Substitutions in a minibinder against a (p)ppGpp enzyme

The target is bifunctional (p)ppGpp synthetase/guanosine-3',5'-bis(diphosphate) 3'-pyrophosphohydrolase.

Target sequence: MKNRTVADTARALAVEHHRNQTYGNLPYTHHLTAVAGMVALFTTDQETIAAAWLHDIVEDTDVESEDIRYAYGNEIARIVDLVTDPEGLSRSEAKAISLPRAASDPRASLVKLADRYCHHQHDLLTRDPIWAGKHIDEFDFFMMTFFQGGREQMPLYRMIADQRMPLQRLAELSPVLAM

Starting binder sequence: MSKLERRIKELREQLDEAMKDFQKDERKARKPKAKAIKAFFNGSPKKRKKRKKEFYDALEDVNKSFDKVEEVATELDALEAKLRRENGEDPDDD

Predicted structure:
């Protein structure tokens, strides 16, 4: 008999719904795997790990928050909602709402910290100066917003802080900045 | 109490004190954090820079007290593992 956790079923759903999505030259599921794996280094909570797998499913697919609530219950849906950007706003406006909302909850905070770290790593590994520039523009707001001081999240928070200098140097290669 | 057990007890006490220092520094950073966020939305460029610096200065203090927490915790983990091995309690630890 298979002992599937709720995180295992969330992974299967995310893989199905993101199957045609890419991130650079890789399947989007590589990003989801990196995020869920990072979260799992800091918690064994299956609802938080499940939410990490699902964290972009409402934002990027036809799946709605109520579908998650029906399939996974209120808590996983709540975490996904806290990390989903509001529709119809510029990136900066959406982040001004969604980042404080995610930072207000320890489980959502861990998911978003892991997600941000993995996006920064992707910029660095692919040497993408345009996205590095966008992430650097947000960097101080993100760090101020997500500082919570909890011992459990401090290592990941500091890993993100260490990405600042290499991201800054990569961003300086952007054609806009090089001019 | 063995010499090893006495050292473990001392490290547990040091960890408690380091955690208190870390938590104090975290609390002290809350006001600079709030001011930096307010300035980000509503401040002049000069005020944003000033409040951001104040936040990162407070964060530096948090990082120093966190370093102490991790230093003590790492030594404690190593000695607790050693005690388990001496008592024949340690499973394979890969």
């Amino acid at each position: 008999m298979k002992n599937r956790t709720v995180a295992d079923t969330a992974r299967a759903l995310a893989v199905e719904h993101h199957r045609n999505q890419t991130y650079g030259n890789l399947p989007y599921t590589h990003h989801l795997t990196a995020v869920a794996g990072m979260v799992a280094l800091f918690t064994t909570d299956q609802e938080t790990i499940a939410a990490a797998w699902l964290h972009d499913i409402v934002e990027d697919t036809d799946v709605e928050s109520e579908d998650i609530r029906y399939a996974y219950g209120n808590e996983i849906a709540r975490i996904v909602d806290l990390v989903t950007d509001p529709e119809g706003l510029s990136r900066s406006e959406a982040k001004a709402i969604s980042l404080p909302r995610a930072a207000s909850d320890p489980r959502a905070s861990l998911v978003k910290l892991a997600d941000r770290y993995c996006h920064h790593q992707h910029d660095l590994l692919t040497r993408d100066p345009i996205w590095a520039g966008k992430h650097i523009d947000e960097f101080d707001f993100f760090m101020m917003t997500f500082f919570q001081g909890g011992r459990e999240q401090m290592p990941l928070y500091r890993m993100i802080a260490d990405q600042r200098m290499p991201l800054q140097r990569l961003a300086e290669l952007s054609p806009v900045l090089a001019m | 109490m063995s010499k090893l057990e006495r050292r473990i007890k001392e490290l547990r006490e040091q960890l408690d004190e380091a955690m208190k220092d870390f938590q104090k520094d975290e609390r002290k950073a809350r006001k600079p954090k709030a001011k930096a966020i307010k300035a980000f939305f509503n401040g002049s460029p000069k005020k944003r820079k000033k409040r951001k610096k104040e936040f990162y200065d407070a964060l530096e203090d948090v990082n120093k007290s966190f370093d102490k927490v991790e230093e003590v915790a790492t030594e404690l983990d190593a000695l607790e593992a050693k005690l388990r091995r001496e008592n024949g309690e340690d499973p394979d630890d890969d």

All structures and outcomes here come from model predictions, and none has been measured in an experiment.

Problem. The starting binder is our baseline. Its R30, in helix 1, and D61, in helix 2, have no lasting contact with the target. What happens with R30M and D61P?

Solution. Predicted affinity increases, and both substitutions enter the baseline. M30 lies against the target's F147 and Q148, while P61 makes no lasting contact. A flexible nonpolar side chain plausibly suits that aromatic ring, though the proline may also contribute.

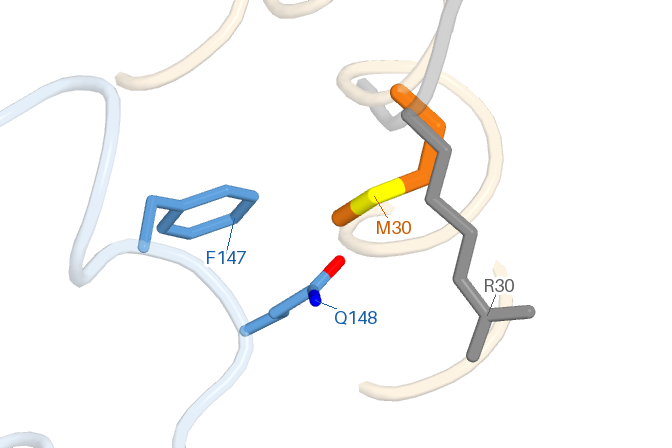
R30M beside target F147 and Q148, with the old side chain gray, the new one orange and target residues blue. Throughout, dashed lines are the polar contacts of just the one model drawn; the text counts only contacts that most of the models share.

Problem. In binder helix 2, L59 rests on the target's F147 and Y157, and N63 grazes M154 and R158. How does a design with L59F and N63H fare?

Solution. It scores far below the baseline, with no reliable binding pose. Two added rings may crowd this surface, but their effects cannot be separated.

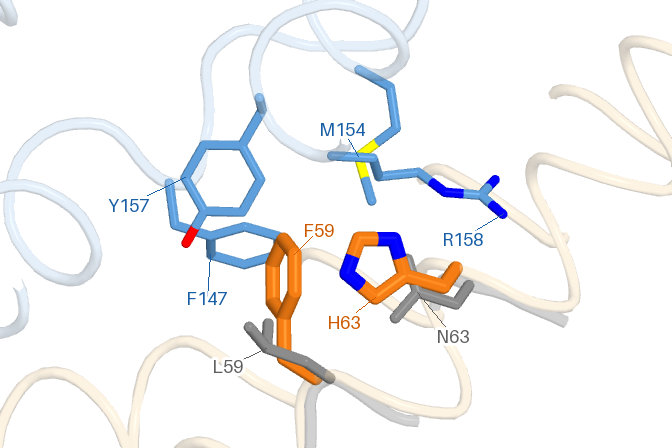
N63H and L59F laid onto the earlier pose, near target F147, M154, Y157 and R158.

Problem. Binder K33 touches the target's M144 and hydrogen-bonds to Q148 and the F147 backbone. Binder Y56 packs against and hydrogen-bonds to target D140. What follows from K33L and Y56N?

Solution. A large predicted loss follows, and the binder cannot be placed with confidence. Leucine's side chain cannot hydrogen-bond and asparagine lacks tyrosine's reach, so polar anchors may be lost on both helices.

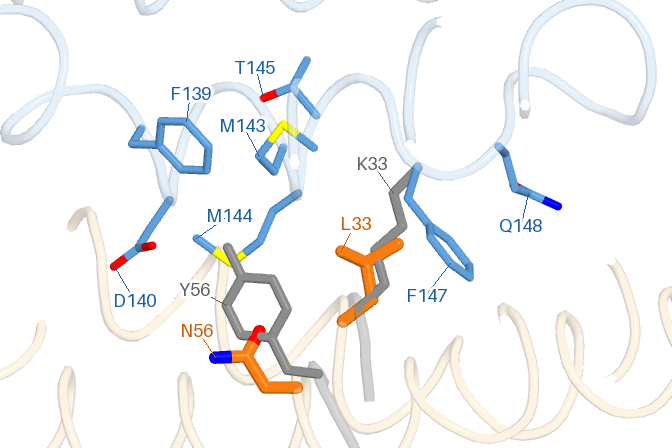
K33L and Y56N with the target around D140, M144, F147 and Q148.

Problem. Binder K52, in helix 2, forms a salt bridge with the target's D140 but also lies near the positive R164. Binder D94, at the chain's end, has no lasting contact. What do K52M and D94N do?

Solution. The modelled interaction gets stronger, and both are kept. M52 still packs against D140, and binder F40 gains contact with target M144. Relieving repulsion from R164 may outweigh the lost salt bridge, although D94N could play a part.

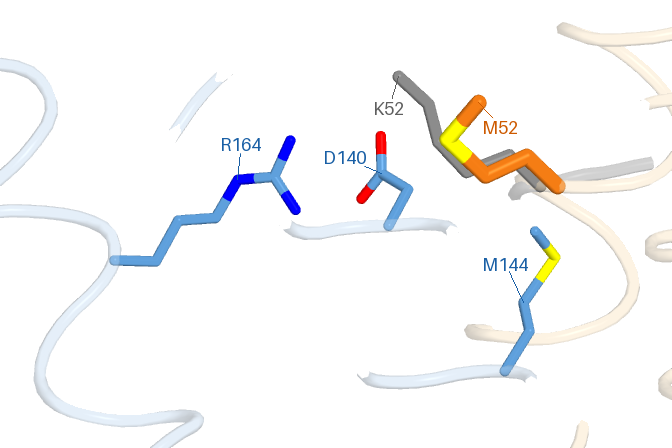
K52M near target D140, M144 and R164.

Problem. Binder F41 covers the target's A96 and F141, and binder L59 now rests on target F147. Where do F41L and L59M leave us?

Solution. Predicted affinity is about unchanged, so the baseline stays. L41 keeps F141 but loses A96, M59 keeps F147, and binder E26 and K33 pick up contacts. Both positions seem to tolerate these nonpolar replacements.

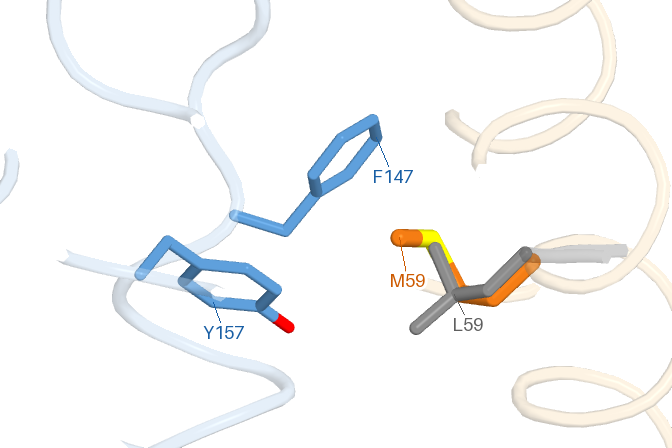
L59M beside target F147 and Y157.

Problem. Binder E26, in helix 1, leans on the target's F147, while binder N63 only brushes M154 and R158. What comes of E26D with N63K?

Solution. The design is predicted to bind far more weakly, and no dependable pose emerges. Lysine could be repelled by R158, and aspartate holds its charge closer to the binder's backbone. Either might be responsible.

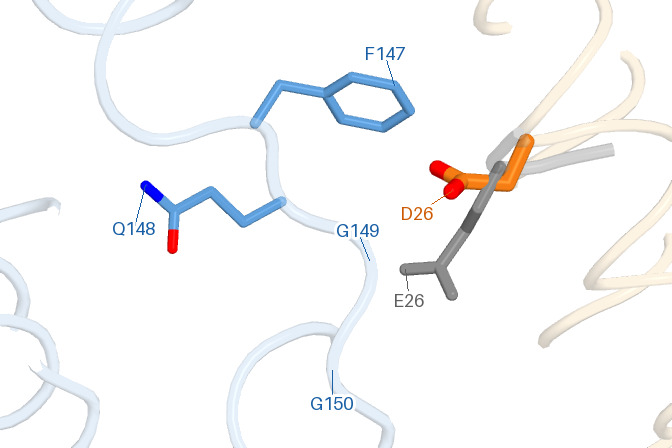
E26D beside the target loop from F147 to G150.

Problem. Binder A36 sits against the target's M144, and binder D67 forms a salt bridge with target R158. How do A36G and D67K compare with the baseline?

Solution. They score below it. G36 hardly reaches M144, and K67 has no lasting partner. Binder F40 also loses M144, and the bridge from binder E70 to target R151 disappears, though binder K33 gains packing. Removing a methyl group and reversing a paired charge probably both cost something.

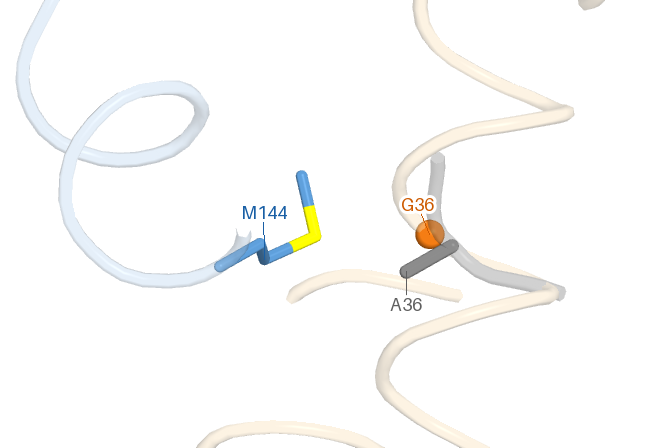
A36G next to target M144.

Problem. Binder K33 hydrogen-bonds to the backbone of target F147, and binder N63 lies at the fringe of target M154 and R158. What is the effect of K33Q and N63L?

Solution. Predicted affinity decreases sharply. Yet Q33 bonds to the backbones of M144 and F147 and packs on F147, while L63 meets R158. Elsewhere in the binder, E26 gains loop contacts, but M30 loses F147 and Q148, and F22 loses G150. Those losses may matter, though the contacts do not readily explain so large a drop.

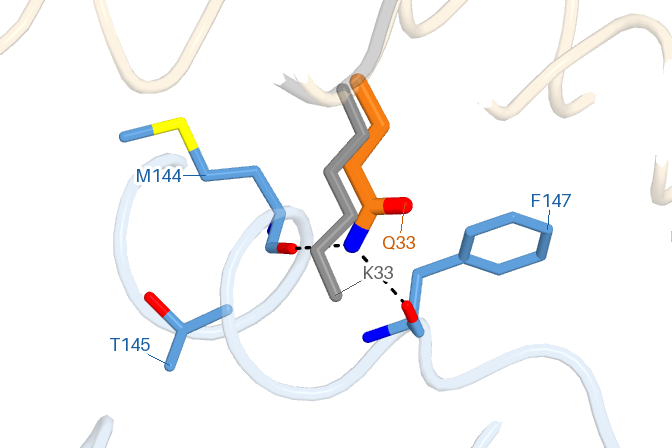
K33Q with target M144, T145 and F147.

Problem. Binder M30 lies on the target's F147 and Q148. Binder F66, in helix 2, spans target R151, M154, P155 and R158. What happens with M30S and F66L?

Solution. The modelled interaction gets much weaker, leaving no trustworthy pose. Both side chains shrink, and leucine probably cannot cover the broad patch that the phenyl ring does, though serine may share the blame.

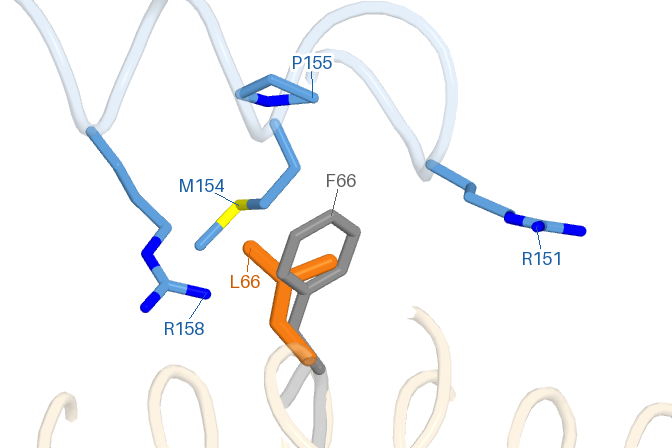
F66L laid onto the earlier pose, near target R151, M154, P155 and R158.

Problem. On binder helix 1, A36 touches the target's M144, and F40 touches both F141 and M144. What do we get from A36L and F40G?

Solution. We get a large predicted loss, and the binder shifts position. L36 still meets M144, but G40 has no lasting contact and binder F41 loses F141. Extra bulk one turn away apparently cannot replace the ring, and glycine may also loosen the helix.

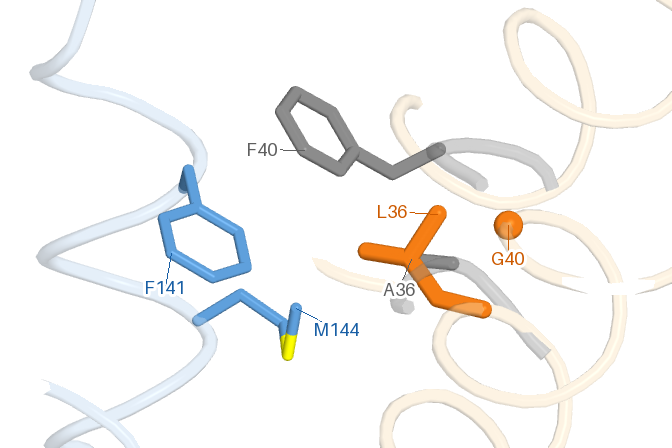
A36L and F40G facing target F141 and M144.

Problem. Binder F55, in helix 2, nestles among the target's M143, M144 and F147, and binder E70 pairs with target R151. How do F55L and E70R fare?

Solution. This design scores far below the baseline, and its placement is uncertain. Leucine may underfill the hydrophobic patch, while arginine could turn attraction to R151 into repulsion.

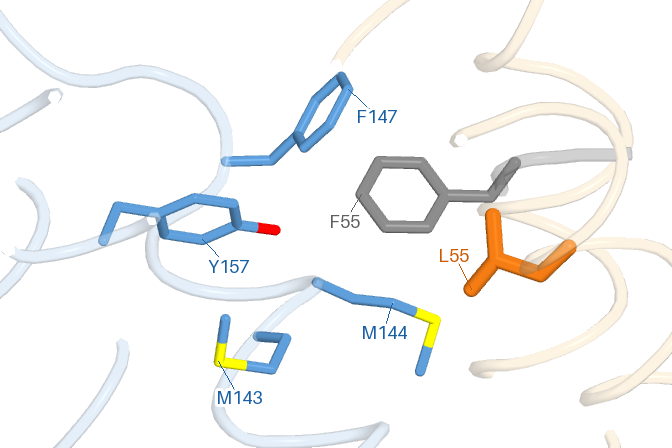
F55L among target M143, M144, F147 and Y157.

Problem. Binder F41 contacts the target's A96 and F141, and binder L59 contacts F147. What results from F41Y and L59F?

Solution. Predicted affinity decreases. Y41 retains only F141. F59 reaches F147, M154 and Y157, and binder N63 gains a hydrogen bond to R158, but binder F55 loses M143 and binder E26 loses F147. The larger ring may displace its neighbors, which would fit the earlier L59F design, though the tyrosine could also hurt.

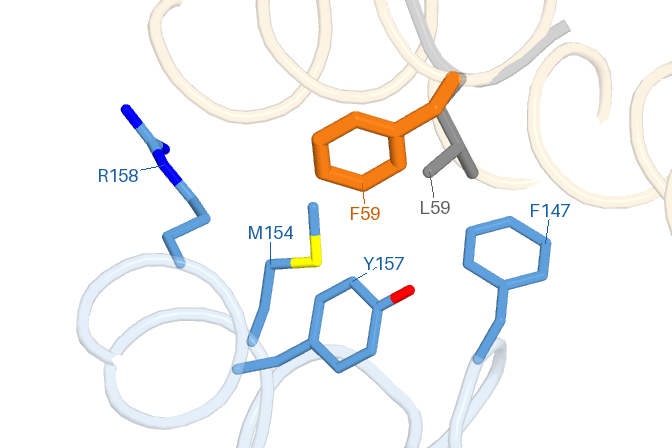
L59F with target F147, M154, Y157 and R158.

Problem. Binder F55 packs against the target's M143, M144 and F147, and binder V69 against R151. What about F55V with V69E?

Solution. The binder is predicted to bind much more weakly, with no credible pose. Glutamate might have paired with R151, but any benefit is invisible here. Both designs that shrink F55 fare badly, suggesting that its ring matters, although each carries a second substitution.

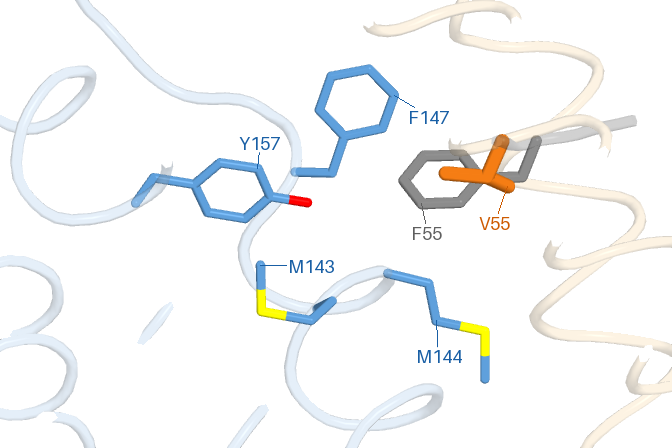
F55V among target M143, M144, F147 and Y157.

Problem. Binder F22, in helix 1, lies against the target's G150, R151 and M154, and binder E26 against F147. What do F22Y and E26D bring?

Solution. They bring a large predicted loss and a shifted pose. D26 hydrogen-bonds to the G149 backbone, but Y22 only skims G149, G150, R151 and M154. The added hydroxyl may not fit this close packing. However, E26D now appears in two poor designs, so it is suspect too.

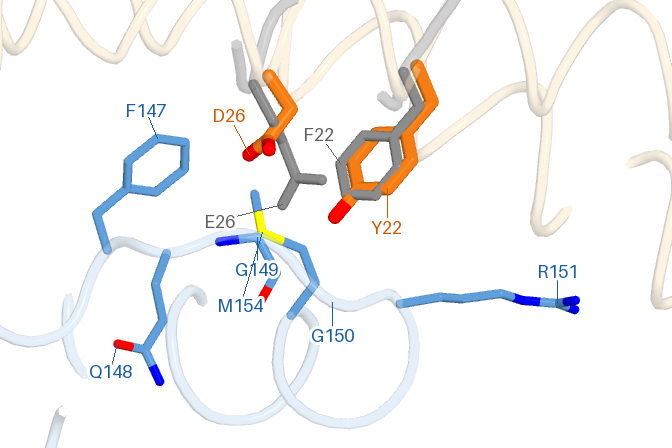
F22Y and E26D beside target F147 to R151 and M154.

Problem. Binder E26 rests on the target's F147, while binder E71, in helix 2, has no lasting contact. What happens with E26A and E71V?

Solution. The modelled interaction gets stronger, and both join the baseline. A26 just brushes F147 and G149, V71 has no lasting contact, and binder F22 gains G149. The gain comes even though binder E70 loses its bridge to R151. A small uncharged residue may let the target loop settle closer, but E71V's share is unknown.

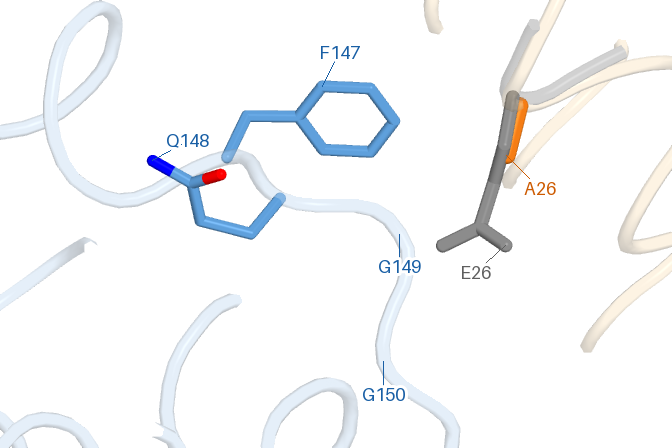
E26A beside the target loop from F147 to G150.

Problem. Binder F22 now lies along the target's G149, G150, R151 and M154, with binder A26 lightly touching F147 and G149. How do F22W and A26E compare?

Solution. The design scores below the baseline. W22 keeps G150, R151 and M154 but loses G149, and E26 returns to F147. Binder E70 pairs with R158, while binder V69 loses R151. Tryptophan may be too bulky here, or restoring glutamate may undo the preceding gain.

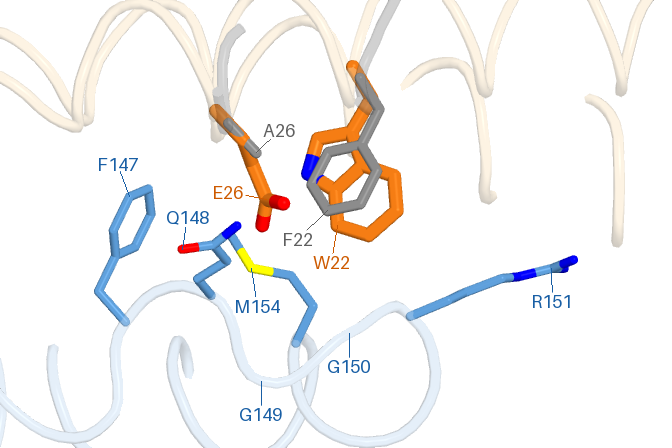
F22W and A26E beside target F147 to R151 and M154.

Problem. Binder K33 touches the target's M144 and hydrogen-bonds to the F147 backbone, while binder F40 covers F141 and M144. What follows from K33R and F40Y?

Solution. The design scores about level with the baseline, which is retained. R33 bonds to the backbones of M144, T145 and F147 and packs on M144 and F147, while Y40 keeps phenylalanine's partners. Both seem to preserve the old roles, and the extra hydrogen bonds bring no net predicted gain.

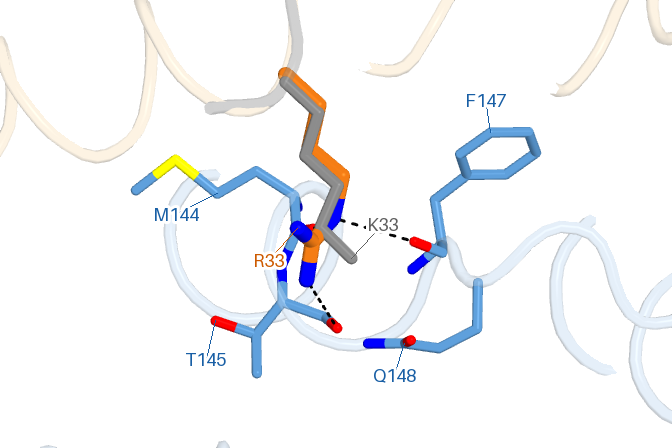
K33R with target M144, T145, F147 and Q148.

The best design overall carries E26A, R30M, K52M, D61P, E71V and D94N. It is predicted to bind far more tightly than the starting binder, with a confidently modelled interface.

Final binder sequence: MSKLERRIKELREQLDEAMKDFQKDARKAMKPKAKAIKAFFNGSPKKRKKRMKEFYDALEPVNKSFDKVEVVATELDALEAKLRRENGEDPDDN

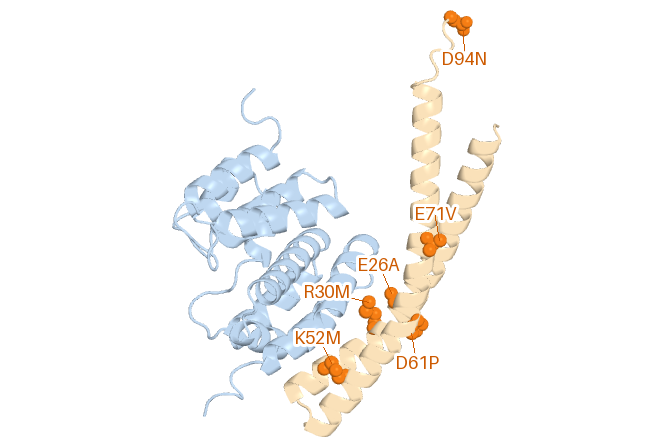
The final complex, with the target pale blue, the binder pale orange and side chains that differ from the start as orange spheres.

What does this target want? The predictions favor hydrophobic cover over its F141, M143, M144 and F147, supplied by an aromatic ring at binder position 40, phenylalanine at 55, methionine at 30, and leucine or methionine at 59. Binder F22 and F66 cover the target's neighboring patch around R151 and M154. Among polar contacts, the predictions favor lysine or arginine at binder position 33 for the F147 backbone, binder Y56 for target D140, and binder D67 for target R158. They also favor alanine at binder position 26 and uncharged methionine at 52.

Because the substitutions come in pairs, each preference is an inference. On the binder, the predictions argue against shrinking the rings at 40, 55 and 66, enlarging F22 or L59, placing aspartate at 26, replacing N63 with histidine, lysine or leucine, and putting positive charges opposite the target's R151 and R158.